Q: What is the target, and where is its site?

A: It is a DUF2442 domain-containing protein from Chloroflexota. The site combines loops and strand residues with a helical face.

Q: What are the starting sequences?

A: The target: MLHEMVEVTNFRITGPYRLWLEFDDGAAQEIDFEPILYGNLYGPLRNPEVFAQVEIDPIARTLVWPNGADFDPETLRNWPQYRDAWIEAVARLRERDPAPVA

The binder, a nanobody: QVQLQESGGGLVQAGGSLRLSCAVSGSNFRIIYMGWYRQAPGKQREFVASITSRGVINYRDSVKGRFTISRDNAKNTVYLQMNSLKPEDTAVYYCNAEIIDLDRYYTPQDYWGQGTQVTVSS

The two are predicted to dock like this:
Amino acid sequence: MLHEMVEVTNFRITGPYRLWLEFDDGAAQEIDFEPILYGNLYGPLRNPEVFAQVEIDPIARTLVWPNGADFDPETLRNWPQYRDAWIEAVARLRERDPAPVA
Amino acid sequence: QVQLQESGGGLVQAGGSLRLSCAVSGSNFRIIYMGWYRQAPGKQREFVASITSRGVINYRDSVKGRFTISRDNAKNTVYLQMNSLKPEDTAVYYCNAEIIDLDRYYTPQDYWGQGTQVTVSS
């Protein structure tokens, strides 16, 4: 099955950890990133000063942050279909490394 | 299933060097983050160095200038070159990878290696 190729063409910050995104197919999404900002790559984005430094990478055509975090454009484009699975997945990241006990 | 295998640990005199490797095996994933962490007895695991799929590198301040992280994307392997080793660098070193799992609805997953002992004697 072919995975649809999309590009992020624009964004604006609409609140703490929230972005409005526009895509090359004419769609738009508003995404609240707060529930998924966990793990070694995405967790640092919980610092609001870091989150606000989001840009569109002109080559990858997706969101990128200064620490190298990014997202697959199709995941962003179809966020309602991915959101619950992402929240569940990052919950395990949050729990796995709280202290040196396991 | 994704698995990480560290190698390269051992015993070395202060001032010496070691090179750690971490190879990632498996299928249907895209690596987005690789990192090295260490844990000394009775202490919490601490960050050492990381490299992202985009090539962004970070180091713990205490190792900057002495340690170098690099990767070989063709081999799905990350390296940690450790120079000018000090007794305080003694720890079990763990490799961490964060991936996008193409078989699990493109969600993030993390994996940890079993660890490799680094002992720096004075």
């Amino acid at each position: 099955m072919l995975h649809e190729m999309v590009e992020v063409t624009n964004f604006r910050i609409t609140g703490p950890y929230r972005l409005w995104l526009e895509f090359d197919d004419g769609a738009a999404q508003e995404i609240d990133f707060e529930p998924i900002l966990y793990g070694n790559l995405y967790g640092p984005l919980r610092n609001p000063e870091v989150f606000a430094q989001v840009e569109i990478d002109p080559i990858a055509r997706t969101l990128v942050w200064p620490n190298g975090a990014d997202f697959d454009p199709e995941t962003l484009r179809n966020w309602p279909q991915y959101r619950d699975a992402w929240i569940e997945a990052v919950a395990r990241l949050r729990e796995r490394d709280p202290a040196p006990v396991a | 299933q994704v698995q990480l295998q560290e190698s390269g640990g051992g015993l070395v005199q202060a001032g010496g060097s070691l090179r750690l490797s971490c190879a990632v095996s498996g299928s249907n994933f895209r690596i987005i983050y690789m990192g090295w962490y260490r844990q000394a007895p009775g202490k919490q695991r601490e960050f050492v160095a990381s490299i992202t799929s985009r090539g962004v590198i970070n180091y713990r301040d205490s190792v900057k200038g002495r340690f170098t992280i690099s990767r070989d994307n063709a081999k799905n392997t990350v390296y940690l070159q450790m120079n000018s080793l000090k007794p305080e660098d003694t720890a079990v070193y763990y490799c961490n990878a964060e991936i996008i799992d193409l078989d699990r609805y493109y969600t993030p997953q993390d994996y940890w290696g079993q660890g490799t002992q680094v002992t720096v004697s004075s």

Numbering is sequential along each chain, not an antibody scheme, and every mutation is in the binder. All structures and outcomes are computed, with no experiment behind them.

Q: Should I expect p.Pro108Leu/p.Asp110Glu to boost binding?

A: Yes, a boost is predicted, and this becomes the working design. In CDR3, Pro108 lay against target Trp86 and Ala89; leucine reaches Tyr42, Trp86 and Leu93, a hydrophobic patch that plausibly suits it. Glu110 keeps aspartate's contact with target Leu93, but loses its bonds to Arg96 and approaches the like-charged Asp97. Neither mutation can be credited alone.

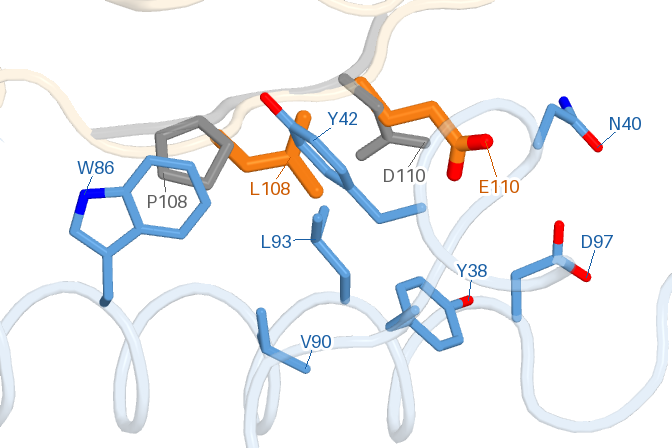
p.Pro108Leu/p.Asp110Glu near target Tyr42, Trp86, Leu93 and Asp97, with old side chains gray, new ones orange and target residues blue. These views use one predicted model apiece and draw its polar contacts as dashes; some don't hold up in repeat predictions, and the text doesn't count them.

Q: Does p.Gln109Thr/p.Glu110Gln make a better or worse binder?

A: A worse one, by prediction. Gln109 only grazed target Ala89 and Leu93, and threonine grazes just Leu93. Gln110 stays against Leu93 without the charge conflict, so these contacts hardly explain the decline, though binder Thr52 also loses target Leu41.

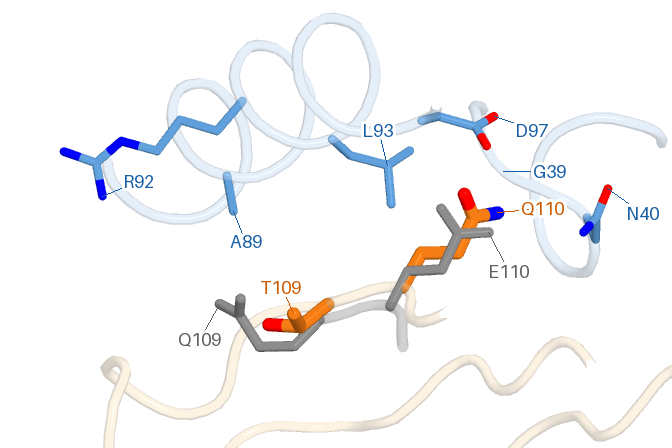
p.Gln109Thr/p.Glu110Gln near target Ala89, Leu93 and Asp97.

Q: Is p.Leu102Tyr/p.Tyr105Arg likely to hurt the interaction?

A: No, it is predicted to help, and both mutations join the working design. Neither residue at CDR3 position 102 has a steady contact. Tyr105 rested on target Ala85, whereas arginine only brushes Gln81, Tyr82 and Ala85. The contacts leave the gain unexplained.

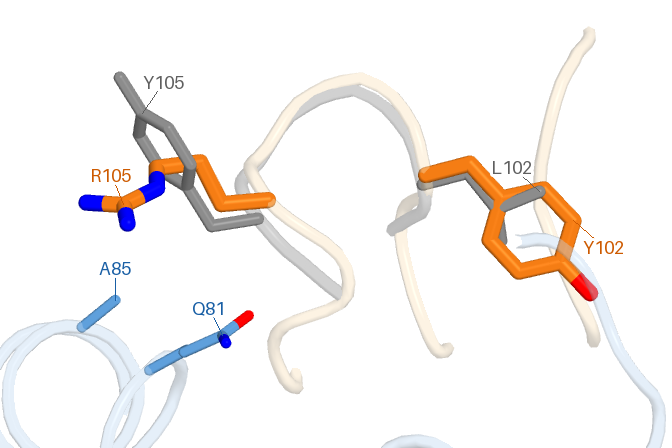
p.Leu102Tyr/p.Tyr105Arg near target Gln81 and Ala85.

Q: Should p.Ile100Gly/p.Leu108Met boost binding?

A: No, expect a steep decline. Met108 keeps leucine's contacts with target Tyr42 and Trp86, but glycine cannot replace Ile100 against Trp86. Binder Tyr106 also loses its backbone hydrogen bond to Trp86, and Thr107 leaves Ala89. Removing a hydrophobic support may loosen CDR3, though methionine could contribute.

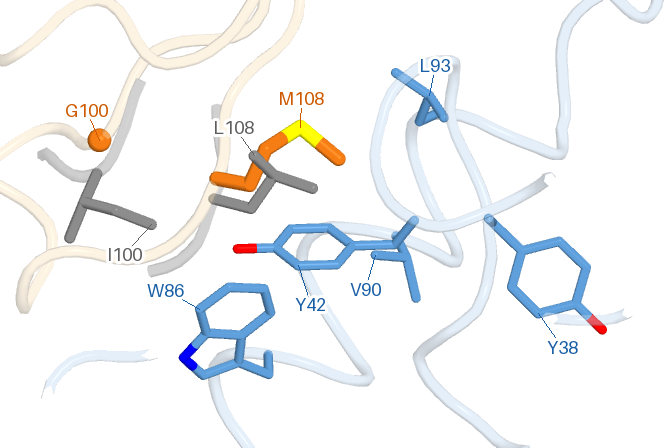
p.Ile100Gly/p.Leu108Met near target Tyr42 and Trp86.

Q: Is the binder better or worse with p.Ile32Asn/p.Tyr33Ser?

A: Much worse in the model. In CDR1, Ile32 lay against target Leu41 and Tyr42, and Tyr33 against Asn40 and Leu41. Asn32 retains Leu41 and hydrogen-bonds to Tyr42, while Ser33 bonds to Asn40. Binder Tyr37 loses its Asn40 bond, and Arg54 its packing against target Val64 and Asp70. New polar bonds apparently cannot replace the lost bulk.

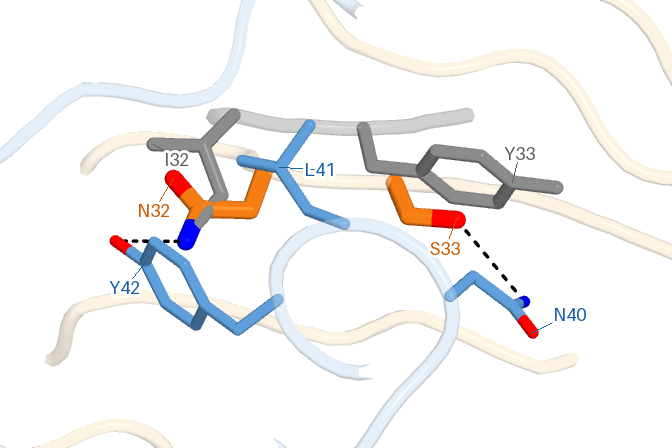
p.Ile32Asn/p.Tyr33Ser near target Asn40, Leu41 and Tyr42.

Q: Would p.Arg104Lys hurt?

A: No, the predicted interaction stays about the same, and Arg104 remains. Both side chains are positive, and neither steadily touches the target from this CDR3 position. Binder Arg105 gains a salt bridge to target Glu88 without evident benefit.

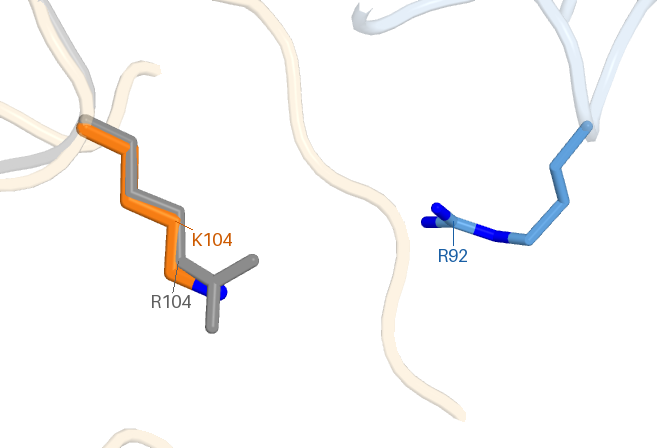
p.Arg104Lys near target Arg92.

Q: Should I expect a boost from p.Tyr33Lys/p.Glu110His?

A: No, a large decline is predicted. Tyr33 covered target Asn40 and Leu41, while Glu110 touched Leu93 and, in this working design, formed a salt bridge with Arg96. The mutant cannot be placed reliably, so its contacts are unknown. Losing the ring, the negative charge or both could be responsible.

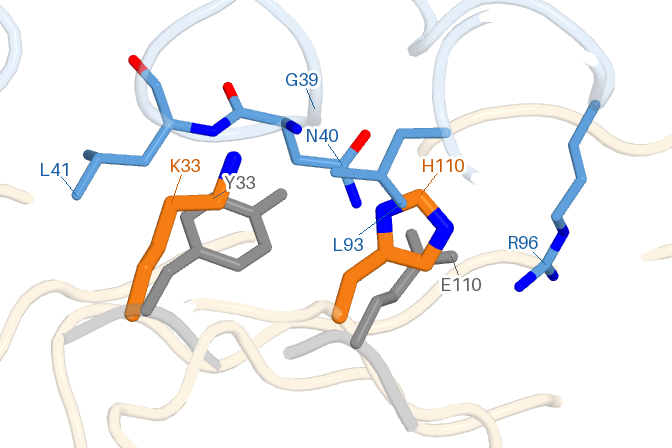
p.Tyr33Lys/p.Glu110His laid onto the earlier design's pose, near target Asn40, Leu41, Leu93 and Arg96.

Q: Does p.Glu110Tyr make it better or worse?

A: Worse, as modelled. Tyrosine still meets target Leu93 but forfeits the Arg96 salt bridge, and binder Thr107 loses Ala89. A neutral ring seems a poorer fit here than glutamate.

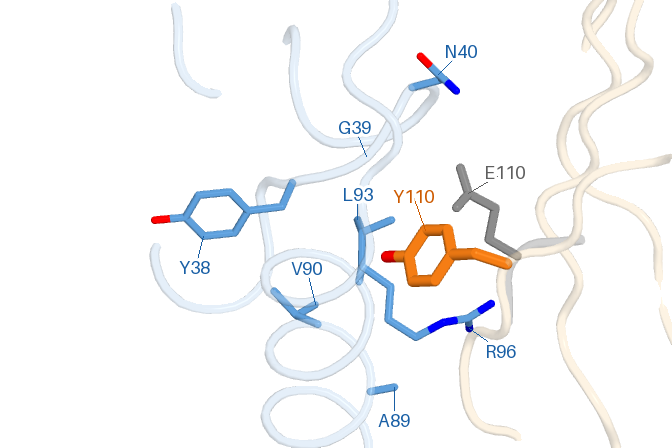
p.Glu110Tyr near target Ala89, Leu93 and Arg96.

Q: Is p.Asn58Met likely to hurt?

A: No, predicted binding is comparable, and Asn58 stays. Neither residue makes a steady target contact from this CDR2 position, so the added hydrophobicity presumably goes unused.

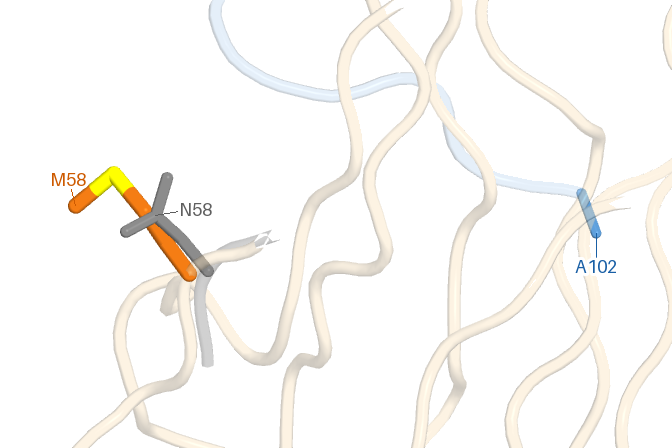
p.Asn58Met near target Ala102.

Q: Should p.Thr52Ile/p.Glu98Leu strengthen binding?

A: No, expect a sharp drop. In CDR2, Ile52 touches target Leu41 and Gly68 as threonine did. In CDR3, Glu98 lay against target Gly39 and Asn40 and hydrogen-bonded to the backbone of Asn40 and Leu41. Leucine cannot make those bonds and meets Leu93 instead, while binder Asn96 loses its Asn40 bond. This disrupted polar network is the likelier cause, though the mutations come together.

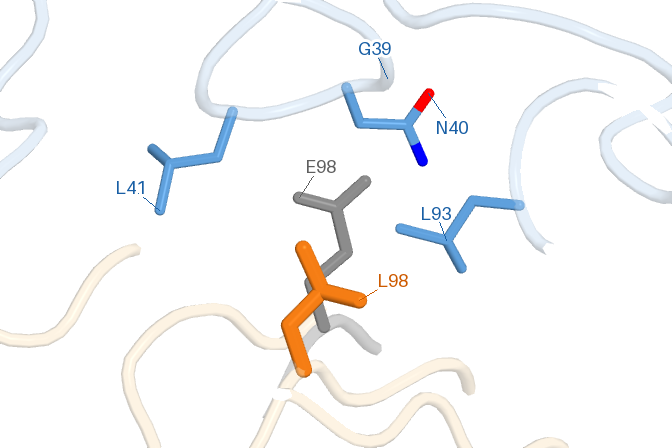
p.Glu98Leu near target Gly39, Asn40, Leu41 and Leu93.

Q: Does p.Arg104Thr/p.Arg105Ile give a better or worse binder?

A: A worse one is predicted. Position 104 remains without steady contact, and Ile105 settles against target Ala85, which arginine only brushed. Elsewhere, binder Tyr33 loses target Leu41 and Thr107 loses Ala89, so the cost may be indirect.

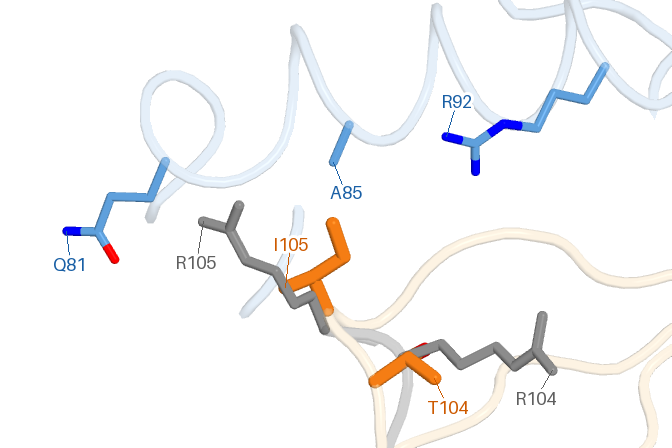
p.Arg104Thr/p.Arg105Ile near target Gln81, Ala85 and Arg92.

Q: Would p.Arg105Tyr hurt the interaction?

A: No, it is predicted to stay similar, and Arg105 is kept. Like arginine, tyrosine only skims target Tyr82 and Ala85. Since this reversion costs nothing evident, the earlier paired gain may owe more to binder Tyr102.

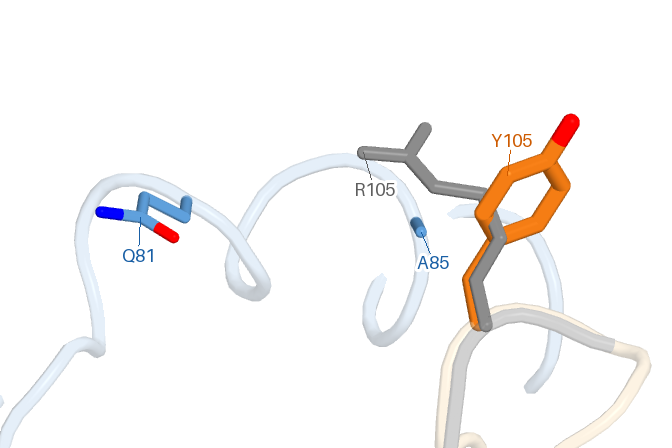
p.Arg105Tyr near target Gln81 and Ala85.

Q: Should I expect p.Leu108Ile/p.Glu110Asp to boost binding?

A: No, expect a decline. Ile108 keeps target Tyr42 and Trp86 and adds Leu93; Asp110 keeps both Leu93 and the Arg96 salt bridge. The contacts don't explain it, though altered branching or shorter reach could strain the fit.

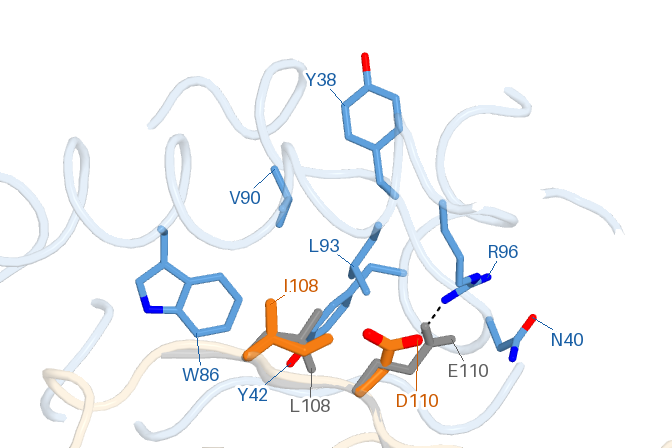
p.Leu108Ile/p.Glu110Asp near target Tyr42, Trp86, Leu93 and Arg96.

Q: Is the binder better or worse with p.Tyr106Gly?

A: Better, by prediction, and it becomes the working design. This CDR3 position gives up its ring's contact with target Tyr82 but keeps the backbone hydrogen bond to Trp86. Binder Arg105 now rests on target Ala85 and forms a salt bridge with Glu88, and binder Glu98 adds a bond to Asn40. Glycine's small size and flexibility may let the loop settle.

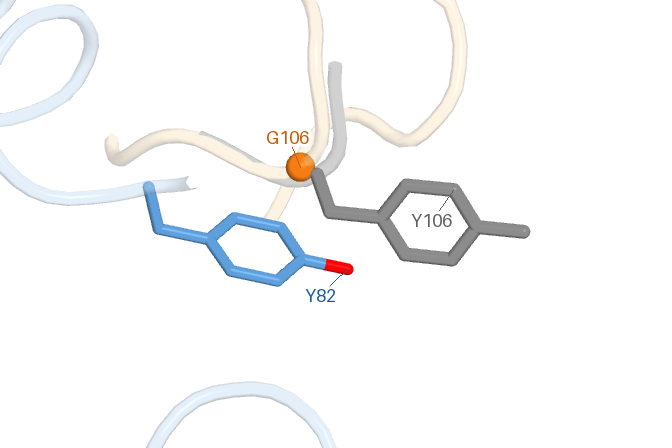
p.Tyr106Gly near target Tyr82.

Q: Is p.Ile32Leu/p.Tyr33Ala likely to hurt?

A: Yes, badly, the model suggests. Leu32 preserves the contacts with target Leu41 and Tyr42, but Ala33 loses tyrosine's hold on Asn40 and Leu41. The binder shifts, and its Thr52 and Val56 leave target Gly68. The missing ring is the likelier cause, though it is not isolated.

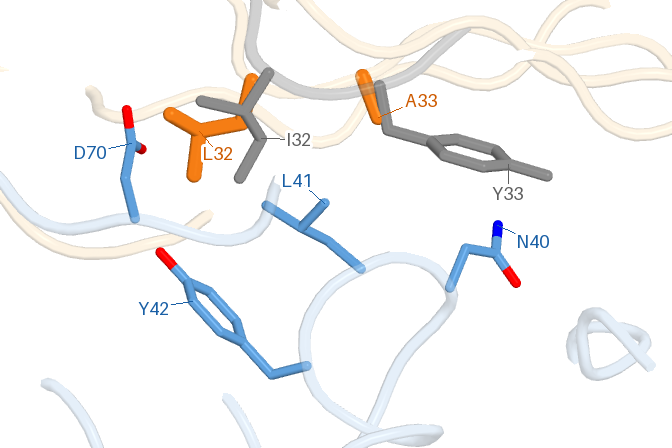
p.Ile32Leu/p.Tyr33Ala near target Asn40, Leu41 and Tyr42.

Q: Should p.Val56Ile boost binding?

A: No, expect little change, so Val56 stays. In CDR2, valine touched target Asn67 and Gly68; isoleucine touches only Asn67, and binder Thr52 also loses Gly68. The extra carbon seems tolerated but unhelpful.

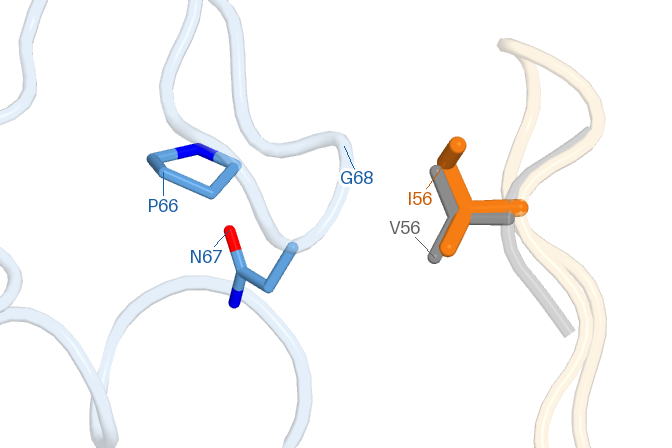
p.Val56Ile near target Asn67 and Gly68.

Q: Does p.Glu98Thr make a better or worse binder?

A: A far worse one, as computed. Glutamate's packing and hydrogen bonds along target Gly39, Asn40 and Leu41 all vanish, and binder Arg105 loses Ala85 and Glu88. Threonine is polar but short and uncharged, which suggests this loop needs glutamate's reach and its carboxylate to accept backbone hydrogen bonds.

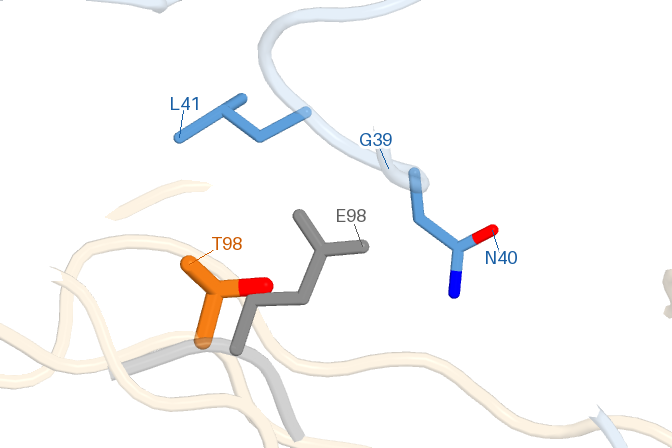
p.Glu98Thr near target Gly39, Asn40 and Leu41.

Q: Would p.Ile32Asn/p.Gly106Trp hurt?

A: Yes, it is predicted to. Asn32 keeps target Leu41 but swaps packing against Tyr42 for a hydrogen bond. Trp106 retains the backbone bond to target Trp86 and adds Asp72, Glu74 and Tyr82. Meanwhile, binder Tyr33 loses Leu41, and Glu110 its backbone bond to Arg96. Either the polar swap or the added bulk might unsettle these neighbours.

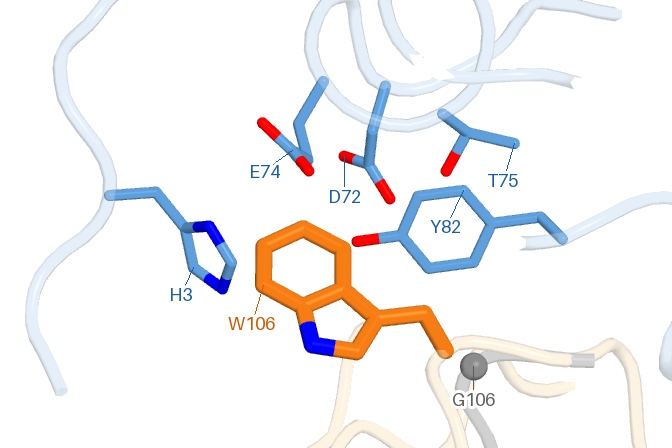
p.Gly106Trp near target Asp72, Glu74 and Tyr82.

Q: Should I expect p.Tyr102Arg to boost binding?

A: No, predicted binding is about the same, and Tyr102 stays. In the working design, tyrosine hydrogen-bonds to target Asp72, which arginine hardly reaches despite its opposite charge. That bond appears dispensable.

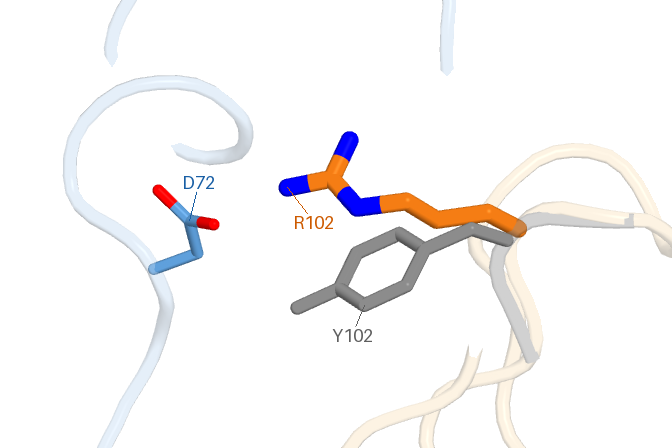
p.Tyr102Arg near target Asp72.

Q: Which design is best overall?

A: The one carrying p.Leu102Tyr/p.Tyr105Arg/p.Tyr106Gly/p.Pro108Leu/p.Asp110Glu. It is predicted to bind far better than the starting design, with a confidently modelled interface.

Its sequence: QVQLQESGGGLVQAGGSLRLSCAVSGSNFRIIYMGWYRQAPGKQREFVASITSRGVINYRDSVKGRFTISRDNAKNTVYLQMNSLKPEDTAVYYCNAEIIDYDRRGTLQEYWGQGTQVTVSS

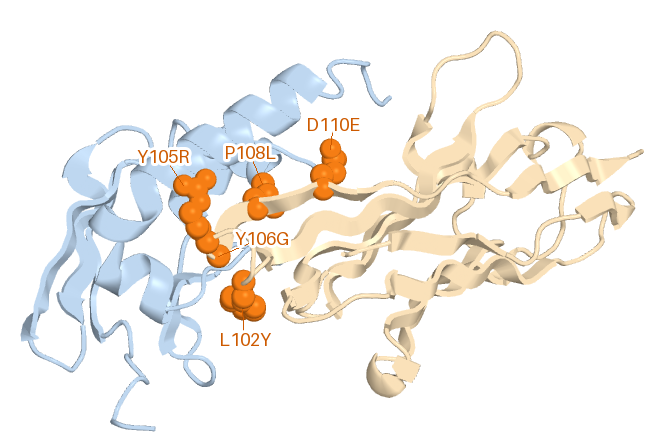
The whole final complex, with the target pale blue, the binder pale orange and side chains that differ from the start as orange spheres.

Q: What does this target want from a binder?

A: At the target's Gly39 to Tyr42 stretch, the predictions favor a long hydrogen-bond acceptor, binder Glu98, alongside hydrophobic Ile32 and aromatic Tyr33. Binder Tyr37 and Asn96 add bonds to target Asn40. Glu98 has the clearest evidence, since positions 32 and 33 change only in pairs.

On the helical face, they favor aliphatic side chains, binder Ile100 and Leu108, against target Trp86. They also favor glutamate at binder position 110, beside target Leu93 and Arg96, and glycine at 106, where the backbone does the bonding. Binder Arg30 and Arg54 pair with target Asp57, Asp70 and Asp72, although no mutant tests them.

Binder positions 56, 58, 102, 104 and 105 each tolerate a single substitution without predicted gain. The predictions argue against shortening Glu98 or making it hydrophobic, stripping bulk from 33 or 100, neutralizing 110, and placing a large ring at 106.